# Fitting a nanobody to a CoA-binding domain-containing protein

This site on a CoA-binding domain-containing protein poses a mixed chemical problem. Leucine and valine on a helix offer a greasy surface, while nearby loops present glycine, proline, exposed backbone and flexible polar side chains. A binder has to cover the nonpolar parts without stranding polar groups away from water.

The target sequence: MTTLDPIDQFLQGNVFAVVGASDNRQKYGNKVLMAYLKSGYRAIPVNPTADEIEGQVVYPNLSAIAEPVHGVSVITPPSVTEKVVREAIDLGIQHIWLQPGAESETAIRIAQEAGVEMLHSGPCLLVALALR

The starting nanobody: QVQLVESGGGLVQPGGSLRLSCAASGFTSDNVFIAWFRQAPGKEREGVSWLYLKTGTTTYVDSVKDRFTISRHNANNTVYLQMNMLKPEDTAIYYCAALVFSGDPDAGDAEFYWGQGTQVTVSS

The two are predicted to dock like this:
């Protein structure tokens, strides 16, 4: 293995939460969840109103997940993203990836101040996994 | 309507160079990833490189790193793939693709659009 880029470093874990996951297969939140699952990762959908997505049990928020989470992919409006990032930091989650459109200047600053590794303003998960 | 038109493919000797072009149009925003994929005979389509129009960020698959460069024209959405030091294993149909977000990622659709492909053959 050569030098790891930040995406490869994020993907070193096996358990990921997908905040903003959707049961609508046309939505990005569904495509991200499925990209993790098809690549062999454990992916946990987080959505406030759904019970099950693509055969996976859905949790209403990160705090409800009863197992350790390595990283979080965030697919939410920027104002919601700030709340999700604060919750992830409070739970001790060390890896966060803000997907295209979820970026918040406040959330980025909060993660920097907390020392959390964050991918933002760059590639999306779907393209990154297609390029492996 | 989103349209992607590839050009620049051809036959080249090992060690040679080609520049592929993708004329991309029909986007309503810069929340778009333009990517090059390739499909060799008997293999699945694989990603080669991509460019995020919003930030200019680029990435490459390891097998083409330092040999291929993705770039864009300053004034439009023409995206280039400069391919240097070509090898027989680079022989494939090269596709330009776009992953287009319809705005808010948690509410909108992300769609892939594909060009027709351009053949690159690296052979003596």
């Amino acid at each position: 293995m050569t030098t790891l880029d930040p995406i490869d470093q994020f993907l070193q874990g096996n358990v990921f939460a997908v905040v903003g996951a959707s049961d609508n297969r046309q939505k990005y939140g569904n495509k991200v969840l499925m990209a993790y699952l098809k690549s062999g990762y454990r992916a946990i959908p987080v959505n406030p109103t759904a019970d099950e997505i693509e055969g996976q049990v859905v949790y209403p928020n990160l705090s409800a997940i009863a197992e350790p989470v390595h990283g979080v992919s965030v697919i939410t409006p920027p104002s919601v993203t700030e709340k999700v990032v604060r919750e992830a930091i409070d739970l001790g989650i060390q890896h966060i990836w803000l997907q295209p459109g979820a970026e918040s200047e406040t959330a980025i600053r909060i993660a920097q101040e907390a020392g959390v590794e964050m991918l933002h303003s760059g590639p999306c998960l779907l393209v990154a996994l297609a390029l492996r | 309507q989103v349209q992607l038109v590839e050009s620049g493919g051809g036959l080249v000797q090992p060690g040679g160079s080609l520049r592929l072009s993708c004329a991309a149009s029909g986007f309503t925003s810069d929340n778009v990833f333009i990517a090059w994929f390739r499909q060799a005979p008997g293999k699945e389509r694989e990603g080669v490189s991509w460019l995020y129009l919003k930030t200019g960020t680029t990435t490459y698959v390891d097998s083409v790193k330092d040999r291929f460069t993705i770039s864009r024209h300053n004034a439009n959405n023409t995206v280039y793939l400069q391919m240097n030091m070509l090898k027989p294993e680079d022989t494939a149909i090269y596709y330009c693709a776009a992953l287009v977000f319809s705005g808010d990622p948690d509410a909108g659709d992300a769609e892939f659009y594909w060009g027709q492909g351009t053949q690159v053959t690296v052979s003596s």

None of these binders has been made or tested, so all structures and binding effects are predictions. Numbering runs sequentially along each chain and follows no antibody scheme.

In the starting model, the binder's Phe33 in CDR1 lies against target Pro100, Gly122, Cys124 and Val127. CDR2 and the framework cover the helix carrying target Val127, Ala130 and Leu131, while CDR3 reaches target Tyr28. Every mutation is in the binder, and each mutant is built on and compared with the best design so far, the reference.

## 1. Positions 59 and 101

With threonine 59 to alanine and phenylalanine 101 to tyrosine, the mutant is predicted to bind worse than the reference. Thr59 in CDR2 originally touches target Leu131, and Phe101 in CDR3 sits among target Tyr28, Pro100 and Cys124. Trimming the first contact or burying a hydroxyl at the second could be costly, but the mutant cannot be placed reliably enough to tell.

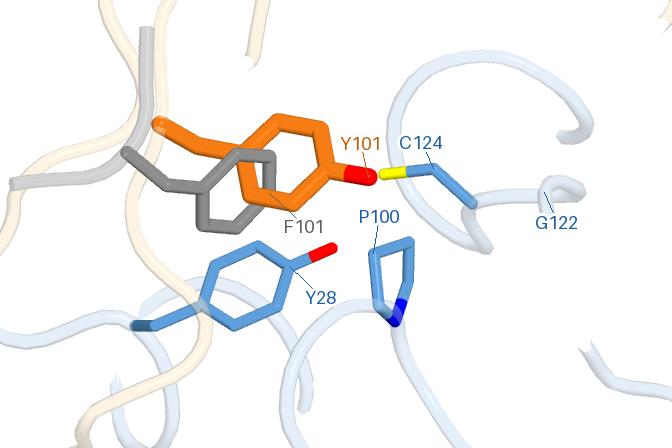
Phenylalanine 101 to tyrosine, with the old side chain gray, the new one orange, and target Tyr28, Pro100, Gly122 and Cys124 blue. Dashes in these pictures mark polar contacts in a single prediction; the text counts only contacts that most of the models share.

## 2. Positions 31, 108 and 110

For asparagine 31 to serine, glycine 108 to aspartate and alanine 110 to glutamate, predicted affinity falls. In the reference, Asn31 grazes target Pro100 and Gly101, while Gly108 skims target Tyr28 and Ala110 rests on it. The new geometry is uncertain, though carboxylates may be poor neighbors for that ring.

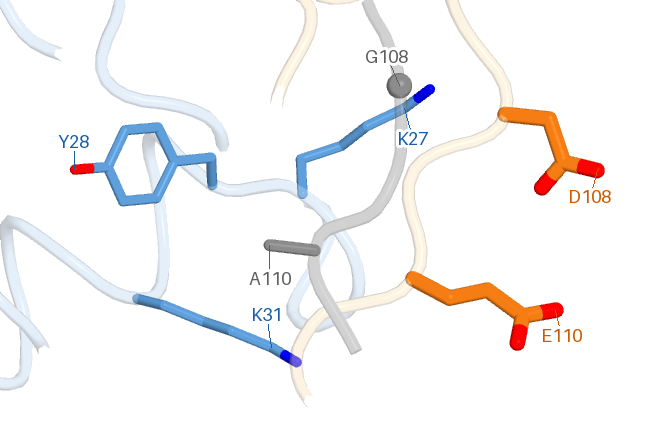
Alanine 110 to glutamate and glycine 108 to aspartate, near target Lys27, Tyr28 and Lys31.

## 3. Positions 33 and 101

Changing phenylalanine 33 to tyrosine and phenylalanine 101 to glutamine yields a binder expected to grip less firmly. Both original rings contact target Pro100 and Cys124. No dependable pose emerges, but added polarity plausibly suits this nonpolar patch badly.

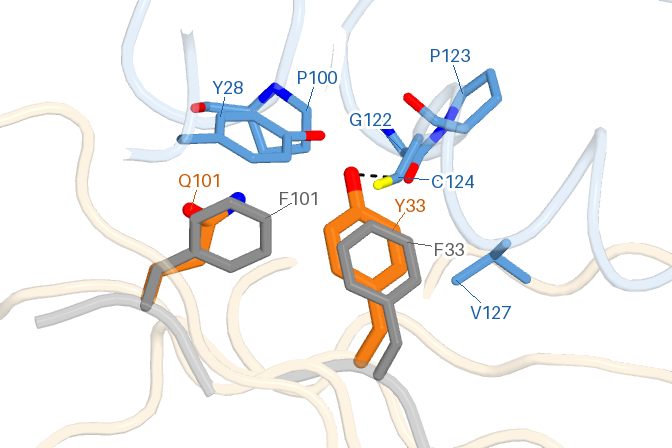
Phenylalanine 33 to tyrosine and phenylalanine 101 to glutamine, with target Tyr28, Pro100, Cys124 and Val127.

## 4. Positions 33, 59 and 106

With phenylalanine 33 to leucine, threonine 59 to serine and aspartate 106 to phenylalanine, computed affinity is similar, and the reference stays. The first two mutations shrink side chains that meet the target helix, and the third replaces an acid at the fringe of target Lys27 and Pro77. Without a trustworthy pose, tolerance cannot be told from offsetting effects.

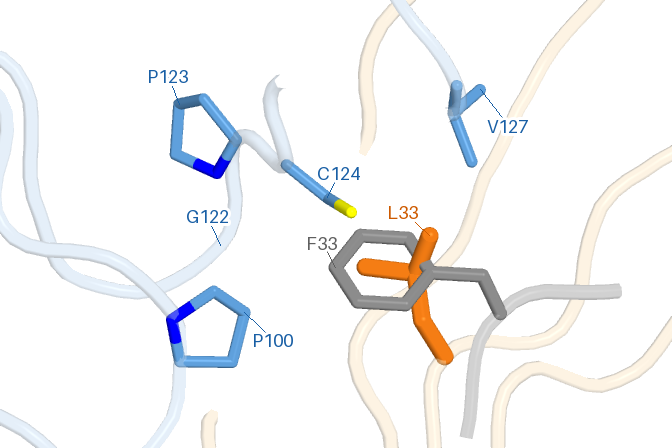
Phenylalanine 33 to leucine, beside target Pro100, Gly122, Cys124 and Val127.

## 5. Positions 52, 55 and 110

The mutant combining tyrosine 52 to phenylalanine, threonine 55 to leucine and alanine 110 to aspartate binds worse, according to the prediction. In the reference, Tyr52 covers target Gly122 and Thr55 brushes target Ser121. An acid again replaces the alanine beside target Tyr28, which is suggestive, but the pose is unresolved and the mutation has company.

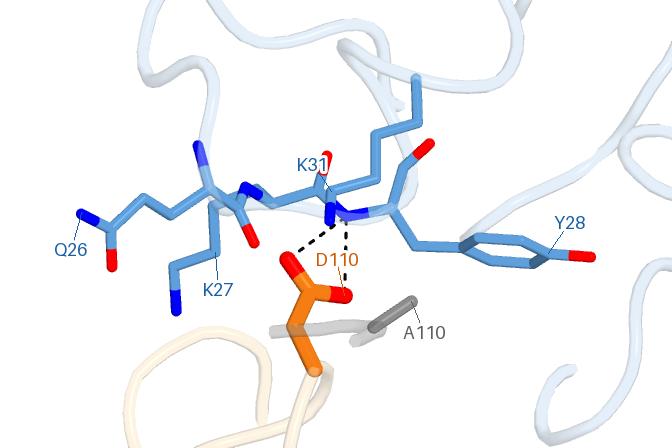
Alanine 110 to aspartate, with target Gln26, Lys27, Tyr28 and Lys31.

## 6. Position 101

For phenylalanine 101 to isoleucine, predicted affinity rises sharply, and this mutant becomes the reference. Isoleucine keeps the packing on target Tyr28 and Pro100 but gives up Cys124. Backbone-to-backbone hydrogen bonds also appear, from binder Gly108 to target Tyr28 and from binder Ala110 to target Gln26. The smaller, branched side chain probably lets CDR3 settle against the target's main chain while keeping the nonpolar patch covered.

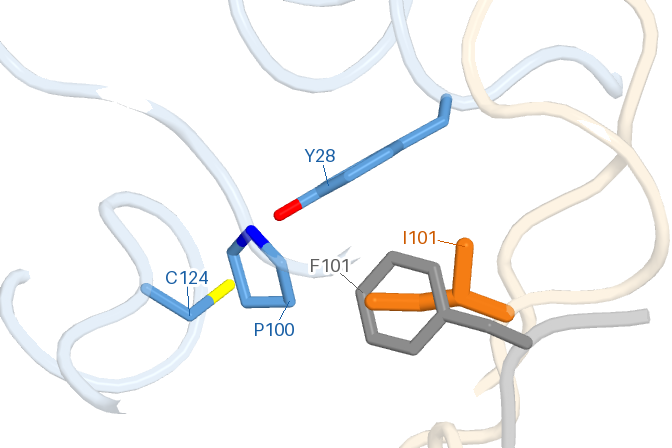
Phenylalanine 101 to isoleucine, among target Tyr28, Pro100 and Cys124.

## 7. Positions 50, 107 and 108

Together, tryptophan 50 to isoleucine, alanine 107 to glycine and glycine 108 to isoleucine give a firmer modelled grip, and all are carried forward. Position 50 in CDR2 still meets target Val127 and Leu131, and position 107 still only grazes target Lys27.

Ile108 retains its backbone bond and adds packing against target Tyr28, Ile75, Thr76, Gly101 and Ala102. Elsewhere, binder Asp104 gains a salt bridge to target Lys27, Asp109 leans on the same lysine, and Phe112 meets target Lys31. Filling the space that glycine leaves empty is an attractive explanation, although that mutation is not isolated.

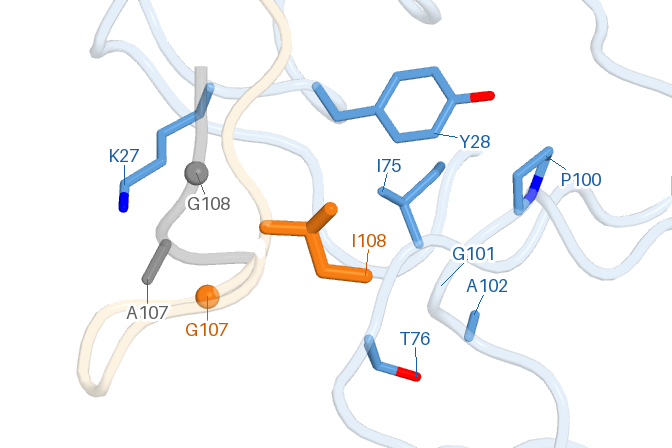
Glycine 108 to isoleucine and alanine 107 to glycine, with target Lys27, Tyr28, Ile75, Thr76, Gly101 and Ala102.

## 8. Positions 52 and 109

With tyrosine 52 to tryptophan and aspartate 109 to alanine, computed affinity is far lower. The indole extends from target Gly122 onto Ser121, while Ala109 loses both the salt bridge and the packing with target Lys27. Binder Ala110 also trades a backbone hydrogen bond to target Lys31 for packing. Bulk at 52, a weakened hold on the lysine, or both could be responsible.

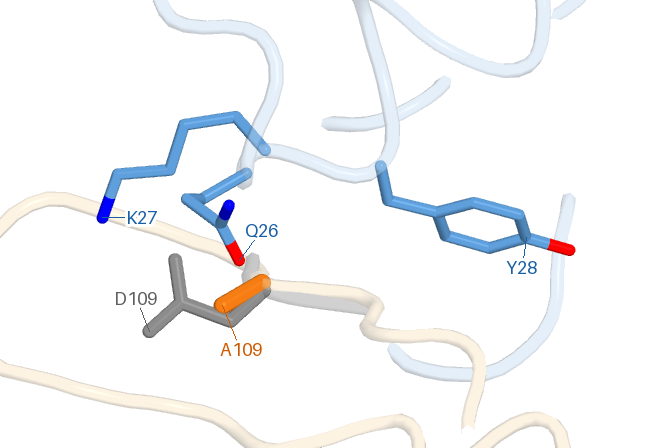
Aspartate 109 to alanine, beside target Gln26, Lys27 and Tyr28.

## 9. Positions 52, 104 and 108

The mutant with tyrosine 52 to leucine, aspartate 104 to tryptophan and isoleucine 108 to threonine is predicted to bind worse. Leu52 still covers target Gly122, but Trp104 forfeits the salt bridge to target Lys27. The smaller, more polar Thr108 holds on to target Tyr28 and loses the rest of isoleucine's packing. Either loss could matter.

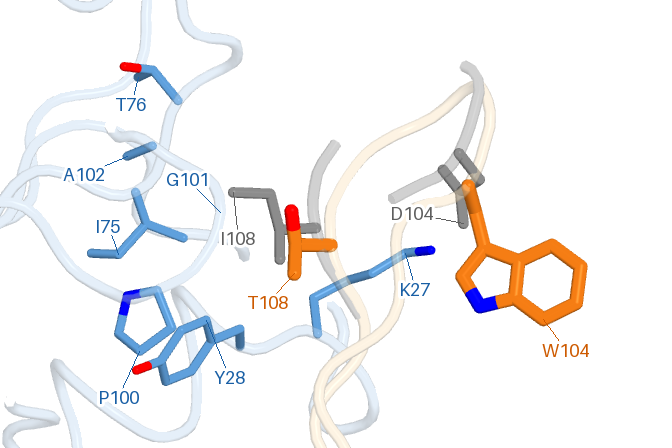
Isoleucine 108 to threonine and aspartate 104 to tryptophan, with target Lys27, Tyr28, Ile75, Thr76 and Ala102.

## 10. Positions 50 and 108

On reverting isoleucine 50 to tryptophan and isoleucine 108 to glycine, predicted affinity drops. Trp50 touches the same helical residues, whereas Gly108 keeps only the backbone bond to target Tyr28. Gly107 remains, so it cannot by itself reproduce the gain in mutant 7. The contacts point toward Ile108, though the two isoleucines are not separated.

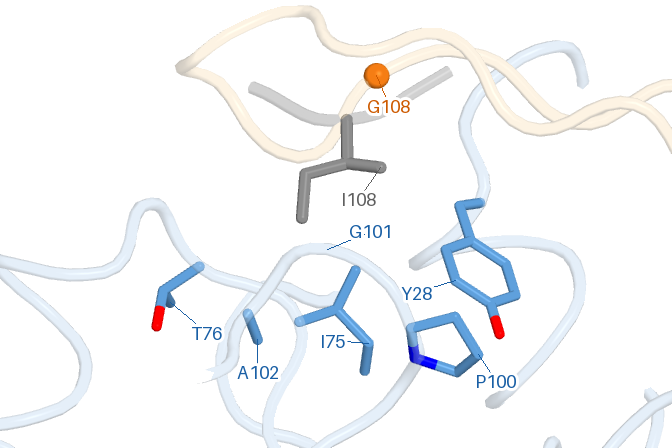
Isoleucine 108 to glycine, among target Tyr28, Ile75, Thr76, Gly101 and Ala102.

## 11. Positions 106, 111 and 112

Changing aspartate 106 to tyrosine, glutamate 111 to aspartate and phenylalanine 112 to methionine loosens the expected grip. Tyr106 loses a marginal contact with target Lys27, and Asp111 stays at the edge of target Gln26. The clearest change, and a possible cause, is that Met112 fails to maintain the ring's packing on target Lys31 and Leu126.

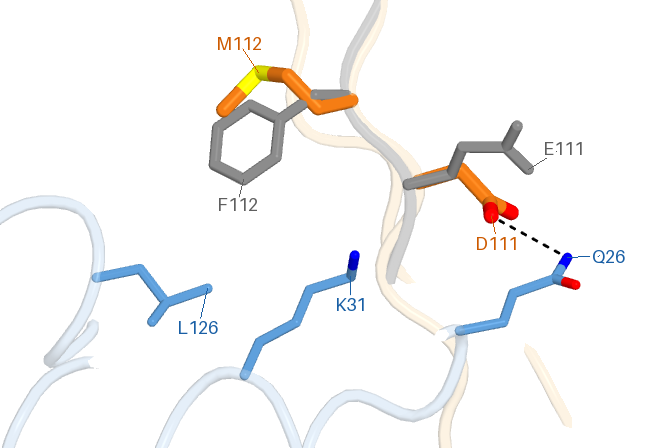
Phenylalanine 112 to methionine and glutamate 111 to aspartate, near target Gln26, Lys31 and Leu126.

## 12. Position 109

With aspartate 109 to leucine, computed affinity is about the same, and the reference is kept. Leucine loses the salt bridge to target Lys27 but lies along both Gln26 and Lys27. Packing can apparently substitute for charge here, something the short alanine in mutant 8 hardly offers.

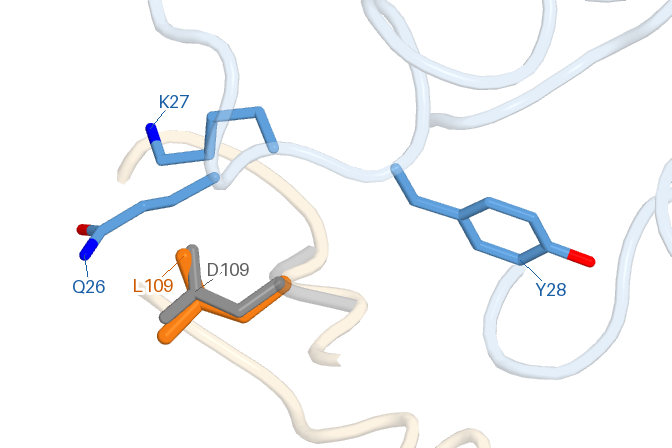
Aspartate 109 to leucine, beside target Gln26, Lys27 and Tyr28.

## 13. Positions 109 and 112

With aspartate 109 to tyrosine and phenylalanine 112 to tryptophan, the mutant is predicted to bind better and becomes the reference. Tyr109 lies against target Gln26 and Lys27, while Trp112 leaves target Lys31 and Leu126 and merely brushes Val127. Binder Asp106 gains a backbone hydrogen bond to target Lys27.

The salt bridges from binder positions 104 and 109 disappear, as does the backbone bond between Ala110 and target Gln26. A broad ring over the lysine's methylenes may compensate, but the contacts do not fully explain the gain or assign it to either mutation.

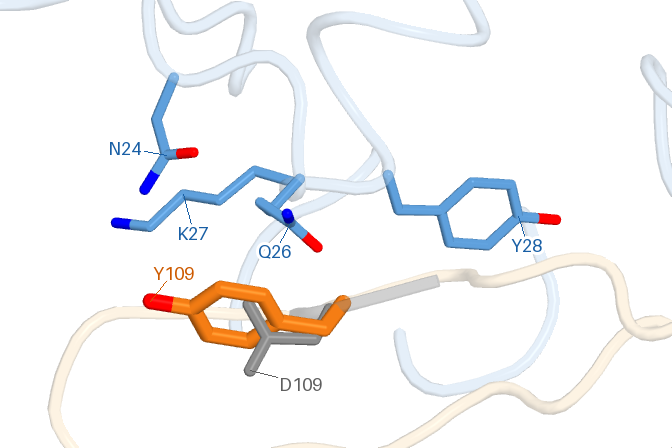
Aspartate 109 to tyrosine, with target Asn24, Gln26, Lys27 and Tyr28.

## 14. Positions 106 and 110

For aspartate 106 to phenylalanine and alanine 110 to proline, predicted affinity falls steeply. In the reference, Asp106 bonds to target Lys27, and Ala110 nestles against target Tyr28 and Lys31. Proline removes an amide hydrogen and restricts the backbone, so it may distort CDR3. There is no reliable pose to confirm this, and Phe106 may contribute.

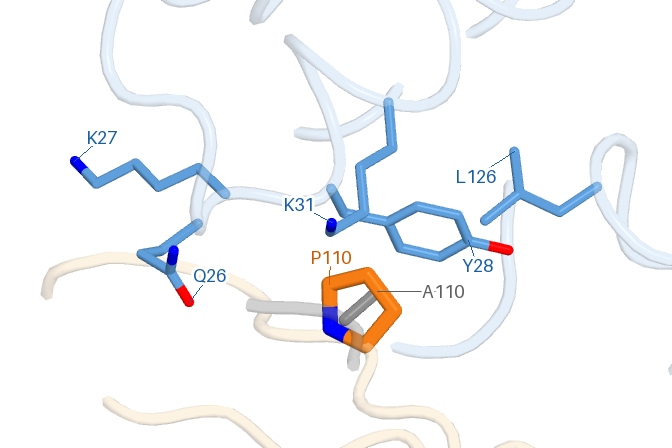
Alanine 110 to proline, near target Gln26, Lys27, Tyr28, Lys31 and Leu126.

## 15. Positions 50, 108 and 109

Changing isoleucine 50 to tryptophan, isoleucine 108 to glycine and tyrosine 109 to glycine yields a much weaker modelled grip. The glycines surrender their predecessors' packing, although the backbone bond to target Tyr28 survives. Trp50 still meets the helix, but binder Gly47 loses its bond to target Ala130, and Thr59 leaves target Leu131. New contacts from binder Leu99 and Pro105 apparently cannot offset losses in both regions.

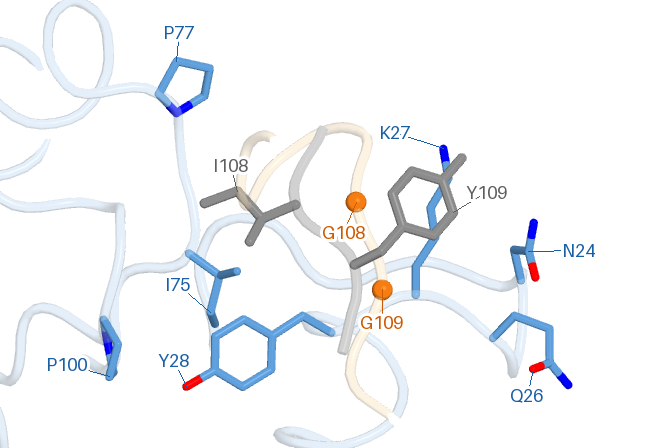
Isoleucine 108 to glycine and tyrosine 109 to glycine, with target Gln26, Lys27, Tyr28, Ile75 and Pro100.

## What this target wants

The best design is mutant 13, which carries Ile50, Ile101, Gly107, Ile108, Tyr109 and Trp112. It is predicted to bind far better than the starting nanobody, and its interface is modelled with confidence.

Its sequence: QVQLVESGGGLVQPGGSLRLSCAASGFTSDNVFIAWFRQAPGKEREGVSILYLKTGTTTYVDSVKDRFTISRHNANNTVYLQMNMLKPEDTAIYYCAALVISGDPDGIYAEWYWGQGTQVTVSS

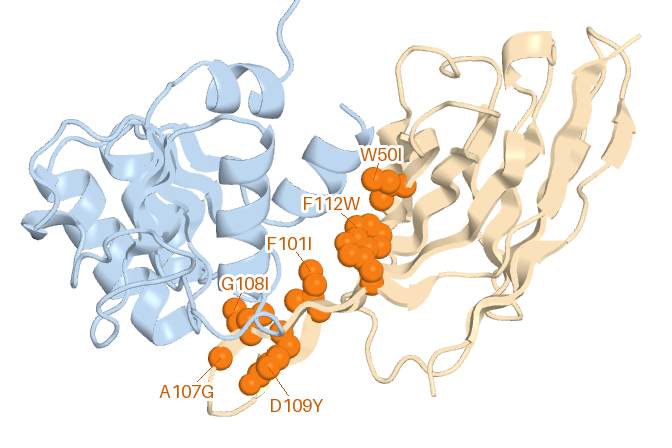
The final complex, with the target pale blue, the binder pale orange and side chains that differ from the start as orange spheres.

The predictions favor a CDR3 that combines nonpolar packing with backbone hydrogen bonds. The cleanest evidence is for isoleucine at 101, against target Tyr28 and Pro100. Combined mutations also support a branched hydrophobe at 108, reaching target Ile75 and Ala102, and a substantial side chain at 109, which need not be charged, along target Gln26 and Lys27.

On the helical side, the favored design keeps binder Phe33, Phe37, Ile50, Thr59 and Leu99 against the target, with Tyr52 over target Gly122 and Gly47 bonded to target Ala130. Ala110 appears best left alone. The changes to avoid, all judged in combination with others, are acids or proline at 110, polar replacements at 101 or 108, and cutting back the side chains at 108 and 109.